The binder covered a largely helical surface of the nucleotidyltransferase substrate binding protein from Hydrogenobacter thermophilus, where aromatic and aliphatic side chains were bordered by charged residues and a C-terminal loop. The starting design was a 92-residue minibinder. All structures and outcomes came from computational prediction, and real binding may differ.

Target sequence: MDKLLKQLGDFEKAVKRLMEALKLTQEEKHTELYSLLRDSSIQRFEFTFEIFWKLVKTAKNSFRWLTTGT

Starting design: MDEILKLLEEIDDEEFGDIKKILIKMFKVFSSKKVSLKALKKIFKKYKKAGEKFGGPDTKKELYKEIDEFLDEEMEKEEKEKKKKKKKKKKK

Folding the sequences together gives this model.
Amino acid sequence: MDKLLKQLGDFEKAVKRLMEALKLTQEEKHTELYSLLRDSSIQRFEFTFEIFWKLVKTAKNSFRWLTTGT
Amino acid sequence: MDEILKLLEEIDDEEFGDIKKILIKMFKVFSSKKVSLKALKKIFKKYKKAGEKFGGPDTKKELYKEIDEFLDEEMEKEEKEKKKKKKKKKKK
């Protein structure tokens, strides 16, 4: 299993968890849970971005995936 | 990945619109075999702006600096390589 493939799996998993949190936050918008769920969703977004960035660095090193192309 | 993009469109734009747009852009990066460094820079700019809005911790400053330096360096390297390849192909 390549490092890139594992990181892609981690990224997809993180995005799914974030989306679940965002949907729940919207469902609970008018409740006392909103503040907690909103903060959790923001933390999940920050985590998801960190995984995304690791993927970008790994892809650059392994695949020459990055271009200035159009 | 297409299923995830469809689910992202269901997220309400009112409060989480910035997060939604950034996530969509991030997923489109991995759908393409050739990813633009300009697109990555735009994603990072939006991410920083969202972080300011949500009051991110000071530890994010080191991450922002690392990303800024990485993107600037890679864009400069790719620009120089394009010039070299253009000259070589032109002679052929």

Each trial edited the best design so far, called the parent sequence, and was compared with it. Edited residues belonged to the binder, and their contact partners to the target.

## Trial 1: positions 30 and 63

Phenylalanine 30, in helix 2 against target Leu8, Phe52 and Leu55, was changed to valine, and leucine 63, in helix 4 grazing Glu50 and Trp53, to lysine. The binder was predicted to bind more readily and became the parent sequence. Val30 packed against Phe11, Phe52 and Leu55, so a smaller hydrophobe apparently sufficed. Lys63 formed a salt bridge with Glu50, a plausible benefit, although neither edit was tested alone.

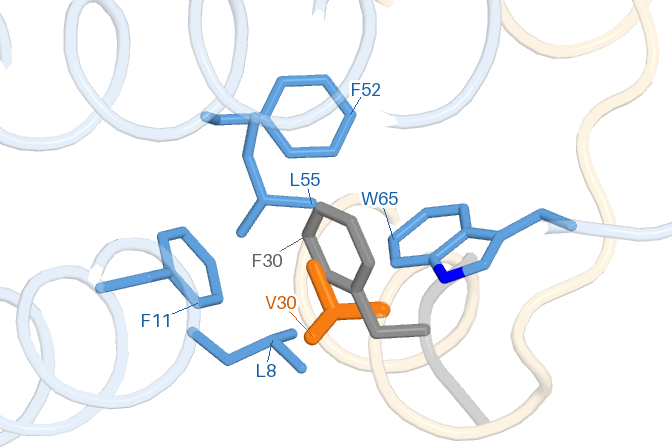
Phenylalanine 30 to valine near target Phe11, Phe52 and Leu55, with the old side chain gray, the new one orange and target residues blue. Here and below, any dashes link polar atoms that lie close in one sampled model; the description keeps to bonds found in a majority of the models.

## Trial 2: positions 16 and 29

Phenylalanine 16, a loop residue on target Leu22, Thr25 and Gln26, was changed to lysine, and valine 29, in helix 2 on Phe52, to glutamine. Upon these edits, the complex was predicted to form far less readily. The binder could not be placed reliably. Both edits put polar groups at hydrophobic contacts, and either could have been responsible.

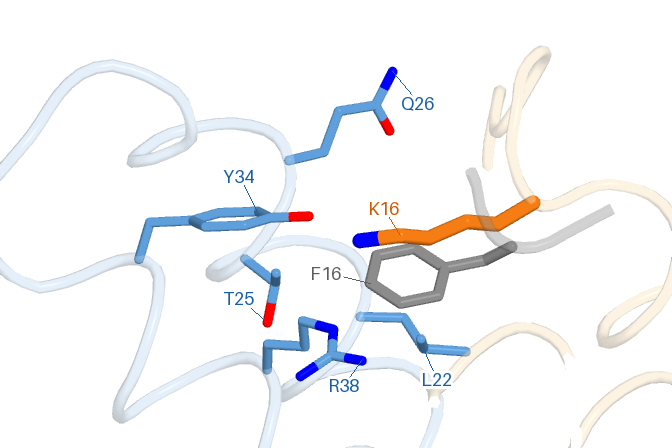
Phenylalanine 16 to lysine, with target Leu22, Thr25, Gln26 and Arg38.

## Trial 3: positions 22 and 40

Isoleucine 22, in helix 2 on target Phe45, was changed to methionine, and leucine 40, in helix 3 on Phe52 and Val56, to tyrosine. Modelled binding was much looser than for the parent sequence. Met22 kept Phe45, and Tyr40 added Trp53 to its partners. The contacts did not explain the loss, though longer side chains may have crowded the interface.

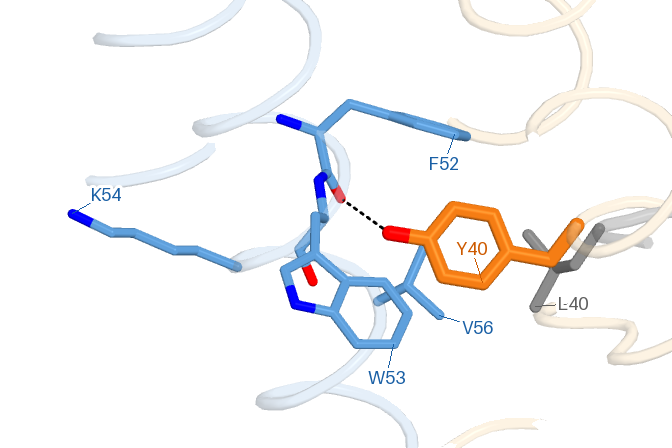
Leucine 40 to tyrosine, with target Phe52, Trp53 and Val56.

## Trial 4: positions 55 and 67

Glycine 55, in helix 3 without a stable target contact, was changed to tyrosine, and isoleucine 67, in helix 4 on target Phe49 and Trp53, to histidine. Following these edits, the binder was expected to bind more strongly, and both were carried forward. Tyr55 packed on Ile42 and hydrogen-bonded to Glu46, while His67 kept Trp53 and hydrogen-bonded to Glu50. The glutamates lost their salt bridges to binder Lys60 and Lys63, but rings able to both pack and donate hydrogen bonds probably suited this acidic edge.

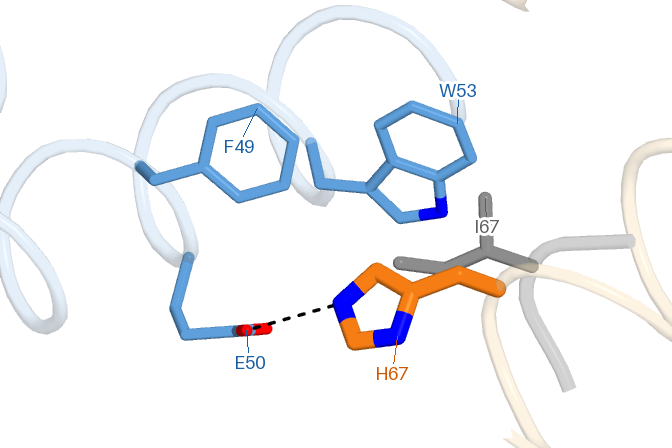
Isoleucine 67 to histidine, with target Phe49, Glu50 and Trp53.

## Trial 5: positions 54 and 71

Phenylalanine 54, in helix 3 on target Ile42 and Phe45, was changed to tyrosine, and leucine 71, in helix 4 on Trp53, to asparagine. The binder was now predicted to bind much less readily. No dependable arrangement of the complex emerged. The added hydroxyl or amide may have been costly to bury against these nonpolar partners.

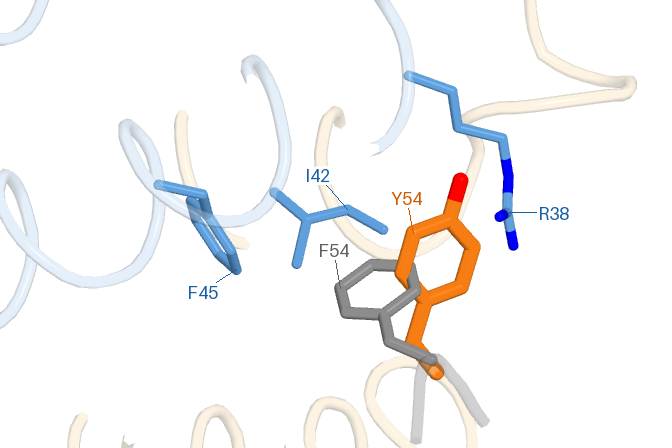
Phenylalanine 54 to tyrosine, with target Arg38, Ile42 and Phe45.

## Trial 6: positions 11 and 78

Isoleucine 11, a loop residue on target Met19, Leu22 and Gln26, was changed to histidine, and glutamate 78, in helix 4 brushing Thr68 and Gly69, to glutamine. With these edits, the modelled complex formed far less readily. His11 made no lasting contact, and binder Glu10 and Asp12 lost their backbone hydrogen bonds to target Gln26. Since Gln78 remained peripheral, loss of the loop's hydrophobic anchor was the likelier cause.

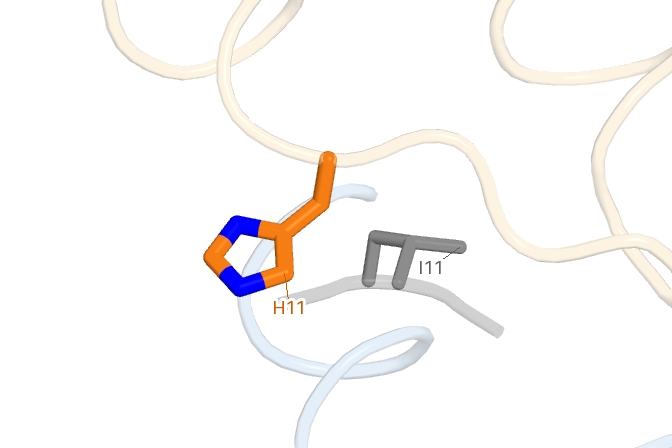
Isoleucine 11 to histidine, with the old binder superimposed on the new pose and no target residue near enough to draw.

## Trial 7: positions 26 and 47

Methionine 26, in helix 2 among target Phe11, Phe49 and Phe52, was changed to leucine, as was tyrosine 47, in helix 3 on Phe45, Glu46 and Phe49. Predicted binding was far looser than for the parent sequence. The binder's position became uncertain. Leucine, though hydrophobic, may have lacked methionine's flexible reach or tyrosine's flat face among these rings.

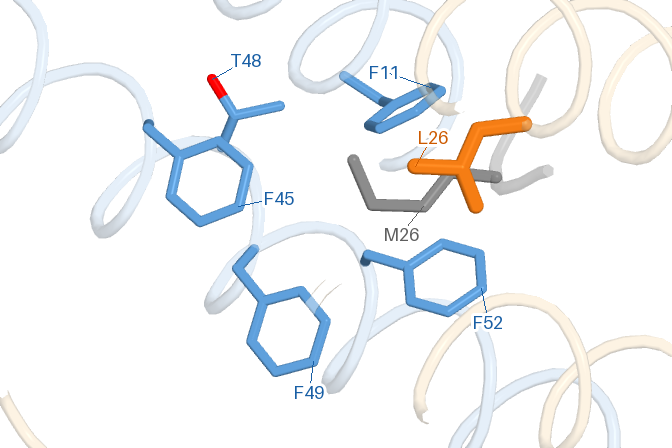
Methionine 26 to leucine, with target Phe11, Phe45, Phe49 and Phe52.

## Trial 8: positions 23 and 33

Leucine 23, in helix 2 on target Val15, was changed to phenylalanine, and lysine 33 to tyrosine. This loop lysine had packed on Trp65 and shared a backbone hydrogen bond with Leu66. Following the edits, the binder was expected to bind much more weakly. Phe23 kept Val15, while Tyr33 met Phe63 and Trp65 but lost the backbone bond. Binder Met26 also left target Phe11, suggesting that added bulk disturbed neighboring packing.

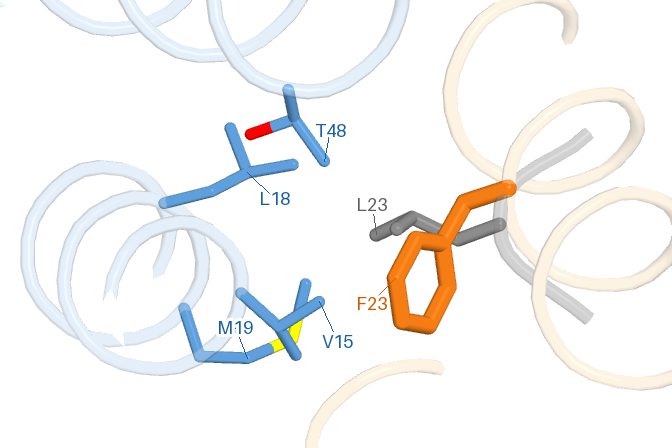
Leucine 23 to phenylalanine, with target Val15, Leu18 and Met19.

## Trial 9: positions 44 and 47

In helix 3, phenylalanine 44, on target Phe49 and Trp53, was changed to tryptophan, and tyrosine 47, on Phe45, Glu46 and Phe49, to serine. The binder was predicted to engage the target far less readily. Both new residues retained only Phe49. Together with trial 7, this suggested a need for the ring at position 47, though each trial included another edit.

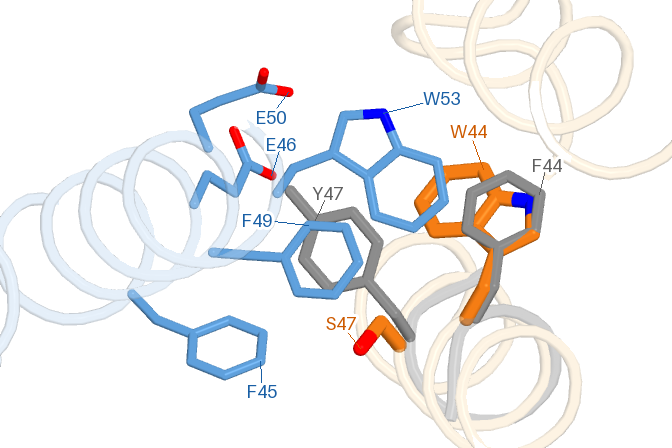
Tyrosine 47 to serine and phenylalanine 44 to tryptophan, with target Phe45, Glu46, Phe49 and Trp53.

## Trial 10: positions 10 and 33

Glutamate 10, in helix 1 with a backbone hydrogen bond to target Gln26, was changed to phenylalanine, and lysine 33, on Trp65 and backbone-bonded to Leu66, to tryptophan. Upon these edits, the complex was expected to form less readily. Phe10 preserved its bond. Trp33 packed on Leu4, Leu55, Ala59 and Trp65 but lost the Leu66 bond, so wider packing apparently did not compensate for disturbed loop pairing.

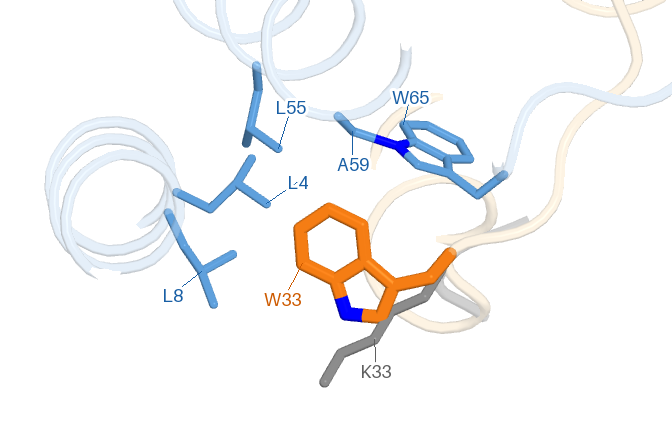
Lysine 33 to tryptophan, with target Leu4, Leu55, Ala59 and Trp65.

## Trial 11: positions 23 and 55

Leucine 23, on target Val15, was changed to isoleucine, and tyrosine 55, on Ile42 and hydrogen-bonded to Glu46, to glutamine. Predicted binding was about equal to that of the parent sequence, which was retained. Ile23 contacted Leu18 and Met19 instead. Gln55 lost Ile42 but kept the Glu46 hydrogen bond, which perhaps mattered more than the ring.

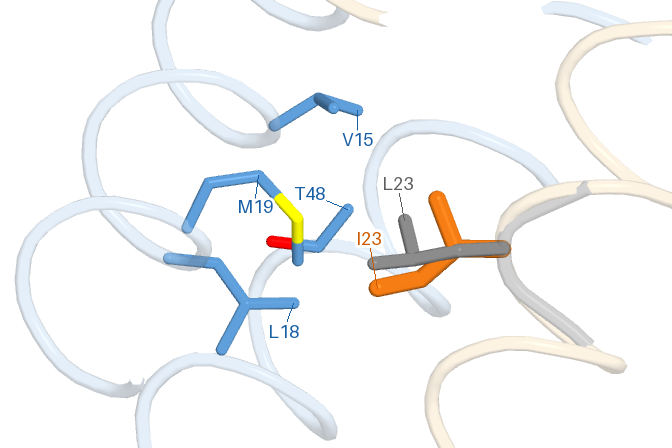
Leucine 23 to isoleucine, with target Val15, Leu18 and Met19.

## Trial 12: positions 70 and 74

In helix 4, phenylalanine 70, on target Trp53 and Lys57, was changed to aspartate, and glutamate 74, salt-bridged to Lys60, to tyrosine. Following these edits, the binder was predicted to bind about as strongly as before, and neither was kept. Asp70 hydrogen-bonded to Trp53 and took over the Lys57 salt bridge from binder Glu66, while Tyr74 packed on Lys60. Lysines offer both a charge and a nonpolar stem, which may explain this tolerance.

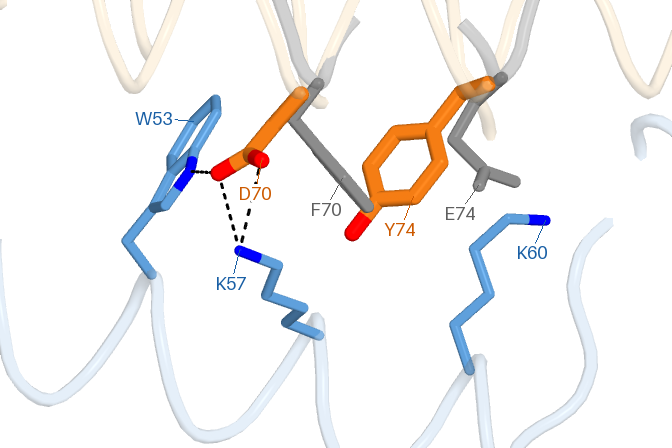
Phenylalanine 70 to aspartate and glutamate 74 to tyrosine, with target Trp53, Lys57 and Lys60.

## Trial 13: positions 4 and 70

Isoleucine 4, in helix 1 on target Val15, was changed to tyrosine, and phenylalanine 70, on Trp53 and Lys57, to tryptophan. The binder was expected to bind more readily and became the parent sequence. Tyr4 additionally reached Glu12 and Trp70 reached Lys60, while binder Val35 gained a backbone hydrogen bond to target Thr68. The larger rings probably covered more of the interface rim, although their separate contributions were unresolved.

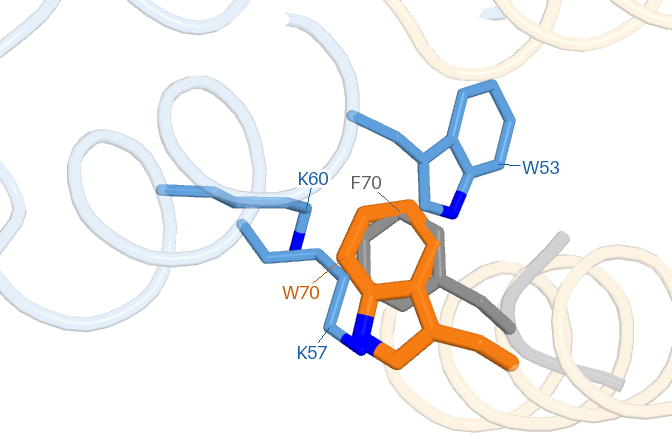
Phenylalanine 70 to tryptophan, with target Trp53, Lys57 and Lys60.

## Trial 14: positions 35 and 70

Valine 35, a loop residue on target Val56, Trp65 and Thr67 and backbone-bonded to Leu66 and Thr68, was changed to leucine. Tryptophan 70, on Trp53, Lys57 and Lys60, was returned to phenylalanine. With these edits, the modelled complex formed less readily. Leu35 kept its bonds and added Ala59 and Lys60, whereas Phe70 lost Lys60, and binder Glu15 lost its salt bridge to target Arg38. This fitted a benefit from Trp70, without excluding a penalty from Leu35.

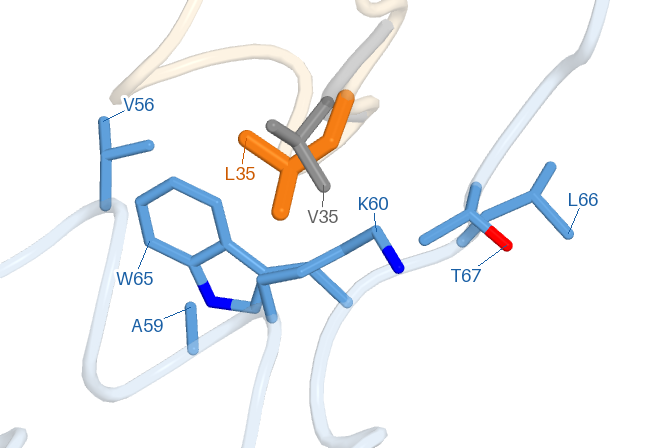
Valine 35 to leucine, with target Val56, Ala59, Lys60 and Trp65.

## Trial 15: positions 15 and 24

Glutamate 15, a loop residue hydrogen-bonded to target Tyr34 and salt-bridged to Arg38, was changed to aspartate, and isoleucine 24, in helix 2 without a regular partner, to lysine. Computed binding was comparable to that of the parent sequence, which stayed in place. Asp15 kept the Tyr34 bond and exchanged Arg38 for Lys29, probably an even trade. Lys24 likewise found no steady partner.

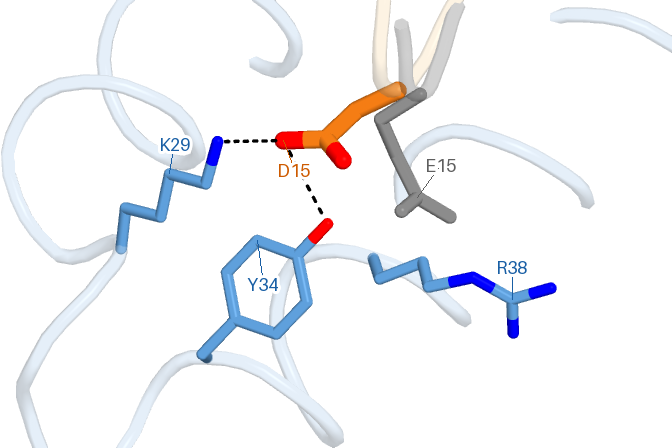
Glutamate 15 to aspartate, with target Lys29, Tyr34 and Arg38.

## Trial 16: positions 15 and 22

Glutamate 15, bonded to target Tyr34 and Arg38, was again changed to aspartate, and isoleucine 22, on Phe45, to valine. Following these edits, predicted binding was about as strong as before, and the parent sequence was kept. Asp15 paired with Lys29, and Val22 packed on Phe45 and Phe49, apparently adequate substitutes. Binder Lys33 and Val35 lost their backbone bonds to target Leu66, so that pairing was not indispensable.

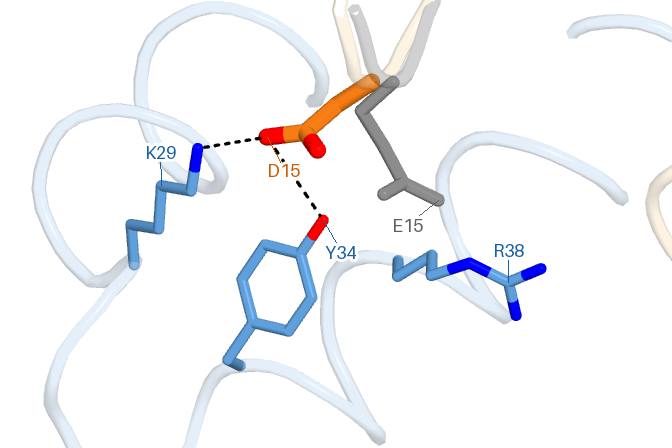
Glutamate 15 to aspartate in this variant, with target Lys29, Tyr34 and Arg38.

## Trial 17: positions 16 and 55

Phenylalanine 16, on target Leu22, Thr25 and Arg38, was changed to leucine, and tyrosine 55, on Ile42 and hydrogen-bonded to Glu46, to asparagine. The binder was expected to bind much as before and was not adopted. Leu16 kept Leu22 and Thr25, and Asn55 kept the Glu46 bond. With trials 2 and 11, this suggested that a hydrophobe sufficed at position 16 and a hydrogen-bond donor at 55.

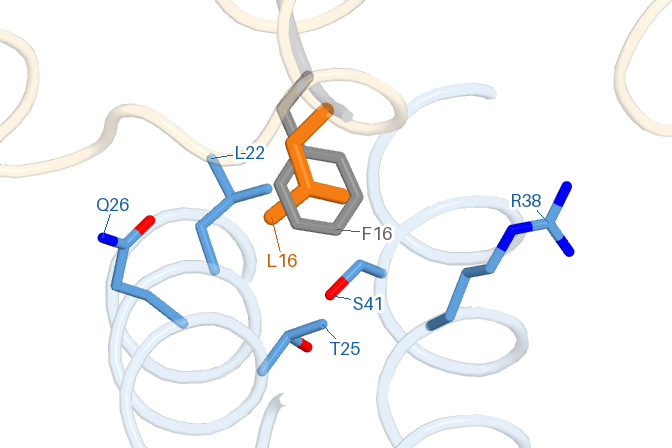
Phenylalanine 16 to leucine, with target Leu22, Thr25 and Arg38.

## Trial 18: positions 4 and 29

Tyrosine 4, on target Glu12 and Val15, was changed to methionine, and valine 29, on Phe52, to isoleucine. Upon these edits, the complex was predicted to form about as readily, leaving the parent sequence unchanged. Met4 packed on Val15 and Met19, and Ile29 stayed on Phe52. Nonpolar coverage seemed sufficient at both sites, with no need for a ring at position 4.

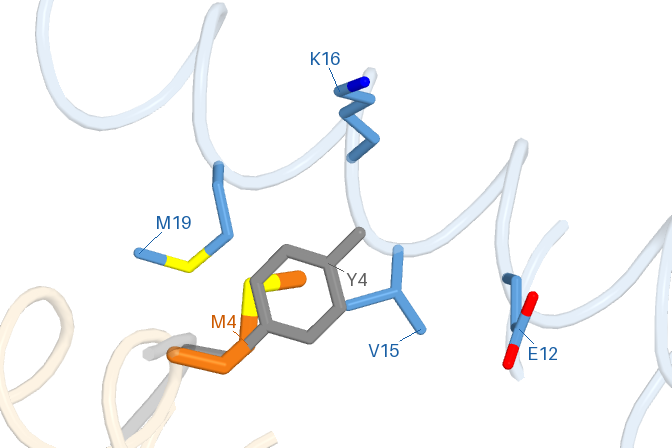
Tyrosine 4 to methionine, with target Glu12, Val15 and Met19.

## Trial 19: positions 33 and 54

Lysine 33, on target Trp65 and backbone-bonded to Leu66, was changed to tyrosine, and phenylalanine 54, on Ile42 and Phe45, to lysine. Modelled binding was far looser than for the parent sequence. Tyr33 only grazed Leu66 and Lys54 only grazed Ile42, while binder Val35 lost its backbone bond to target Leu66. Both sites had featured in earlier losses, so either could have contributed.

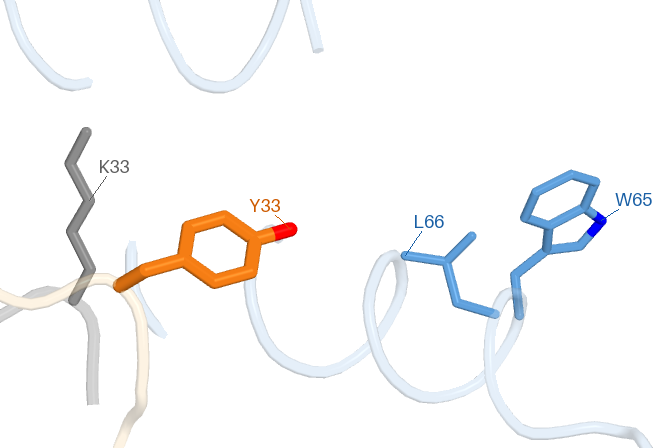
Lysine 33 to tyrosine, with target Trp65 and Leu66.

## Final design

The best design came from trial 13 and carried Tyr4, Val30, Tyr55, Lys63, His67 and Trp70. It was predicted to bind far better than the starting design, with a confidently modelled interface.

Final sequence: MDEYLKLLEEIDDEEFGDIKKILIKMFKVVSSKKVSLKALKKIFKKYKKAGEKFYGPDTKKEKYKEHDEWLDEEMEKEEKEKKKKKKKKKKK

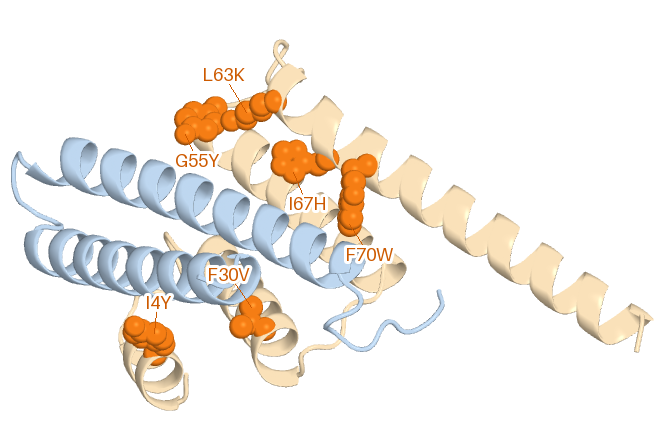
The whole final complex, with the target pale blue, the binder pale orange and side chains differing from the start as orange spheres.

Because edits came in pairs, preferences at single positions remained inferences. The predictions favored a closely fitted hydrophobic center over target Phe11, Phe45, Phe49, Phe52 and Trp53, supplied by binder Met26, Phe44, Tyr47 and Phe54 and aliphatic residues at 22, 29, 30 and 40. Binder positions 11 and 16 fared best as hydrophobes against target Leu22, and position 23 as leucine or isoleucine.

At the rim, they favored hydrogen-bond donors at binder positions 55 and 67 and lysine at 63, facing target Glu46 and Glu50. An acid at binder position 15 suited target Arg38 or Lys29, tryptophan at 70 suited Trp53, Lys57 and Lys60, and Lys33 and Val35 suited the loop around target Trp65.

The changes to avoid, according to the predictions, were polar replacements at binder positions 11, 16, 29, 54 and 71, aromatics at 23, 33 and 40, and replacement of Met26 or Tyr47. Additional contacts alone did not ensure stronger predicted binding.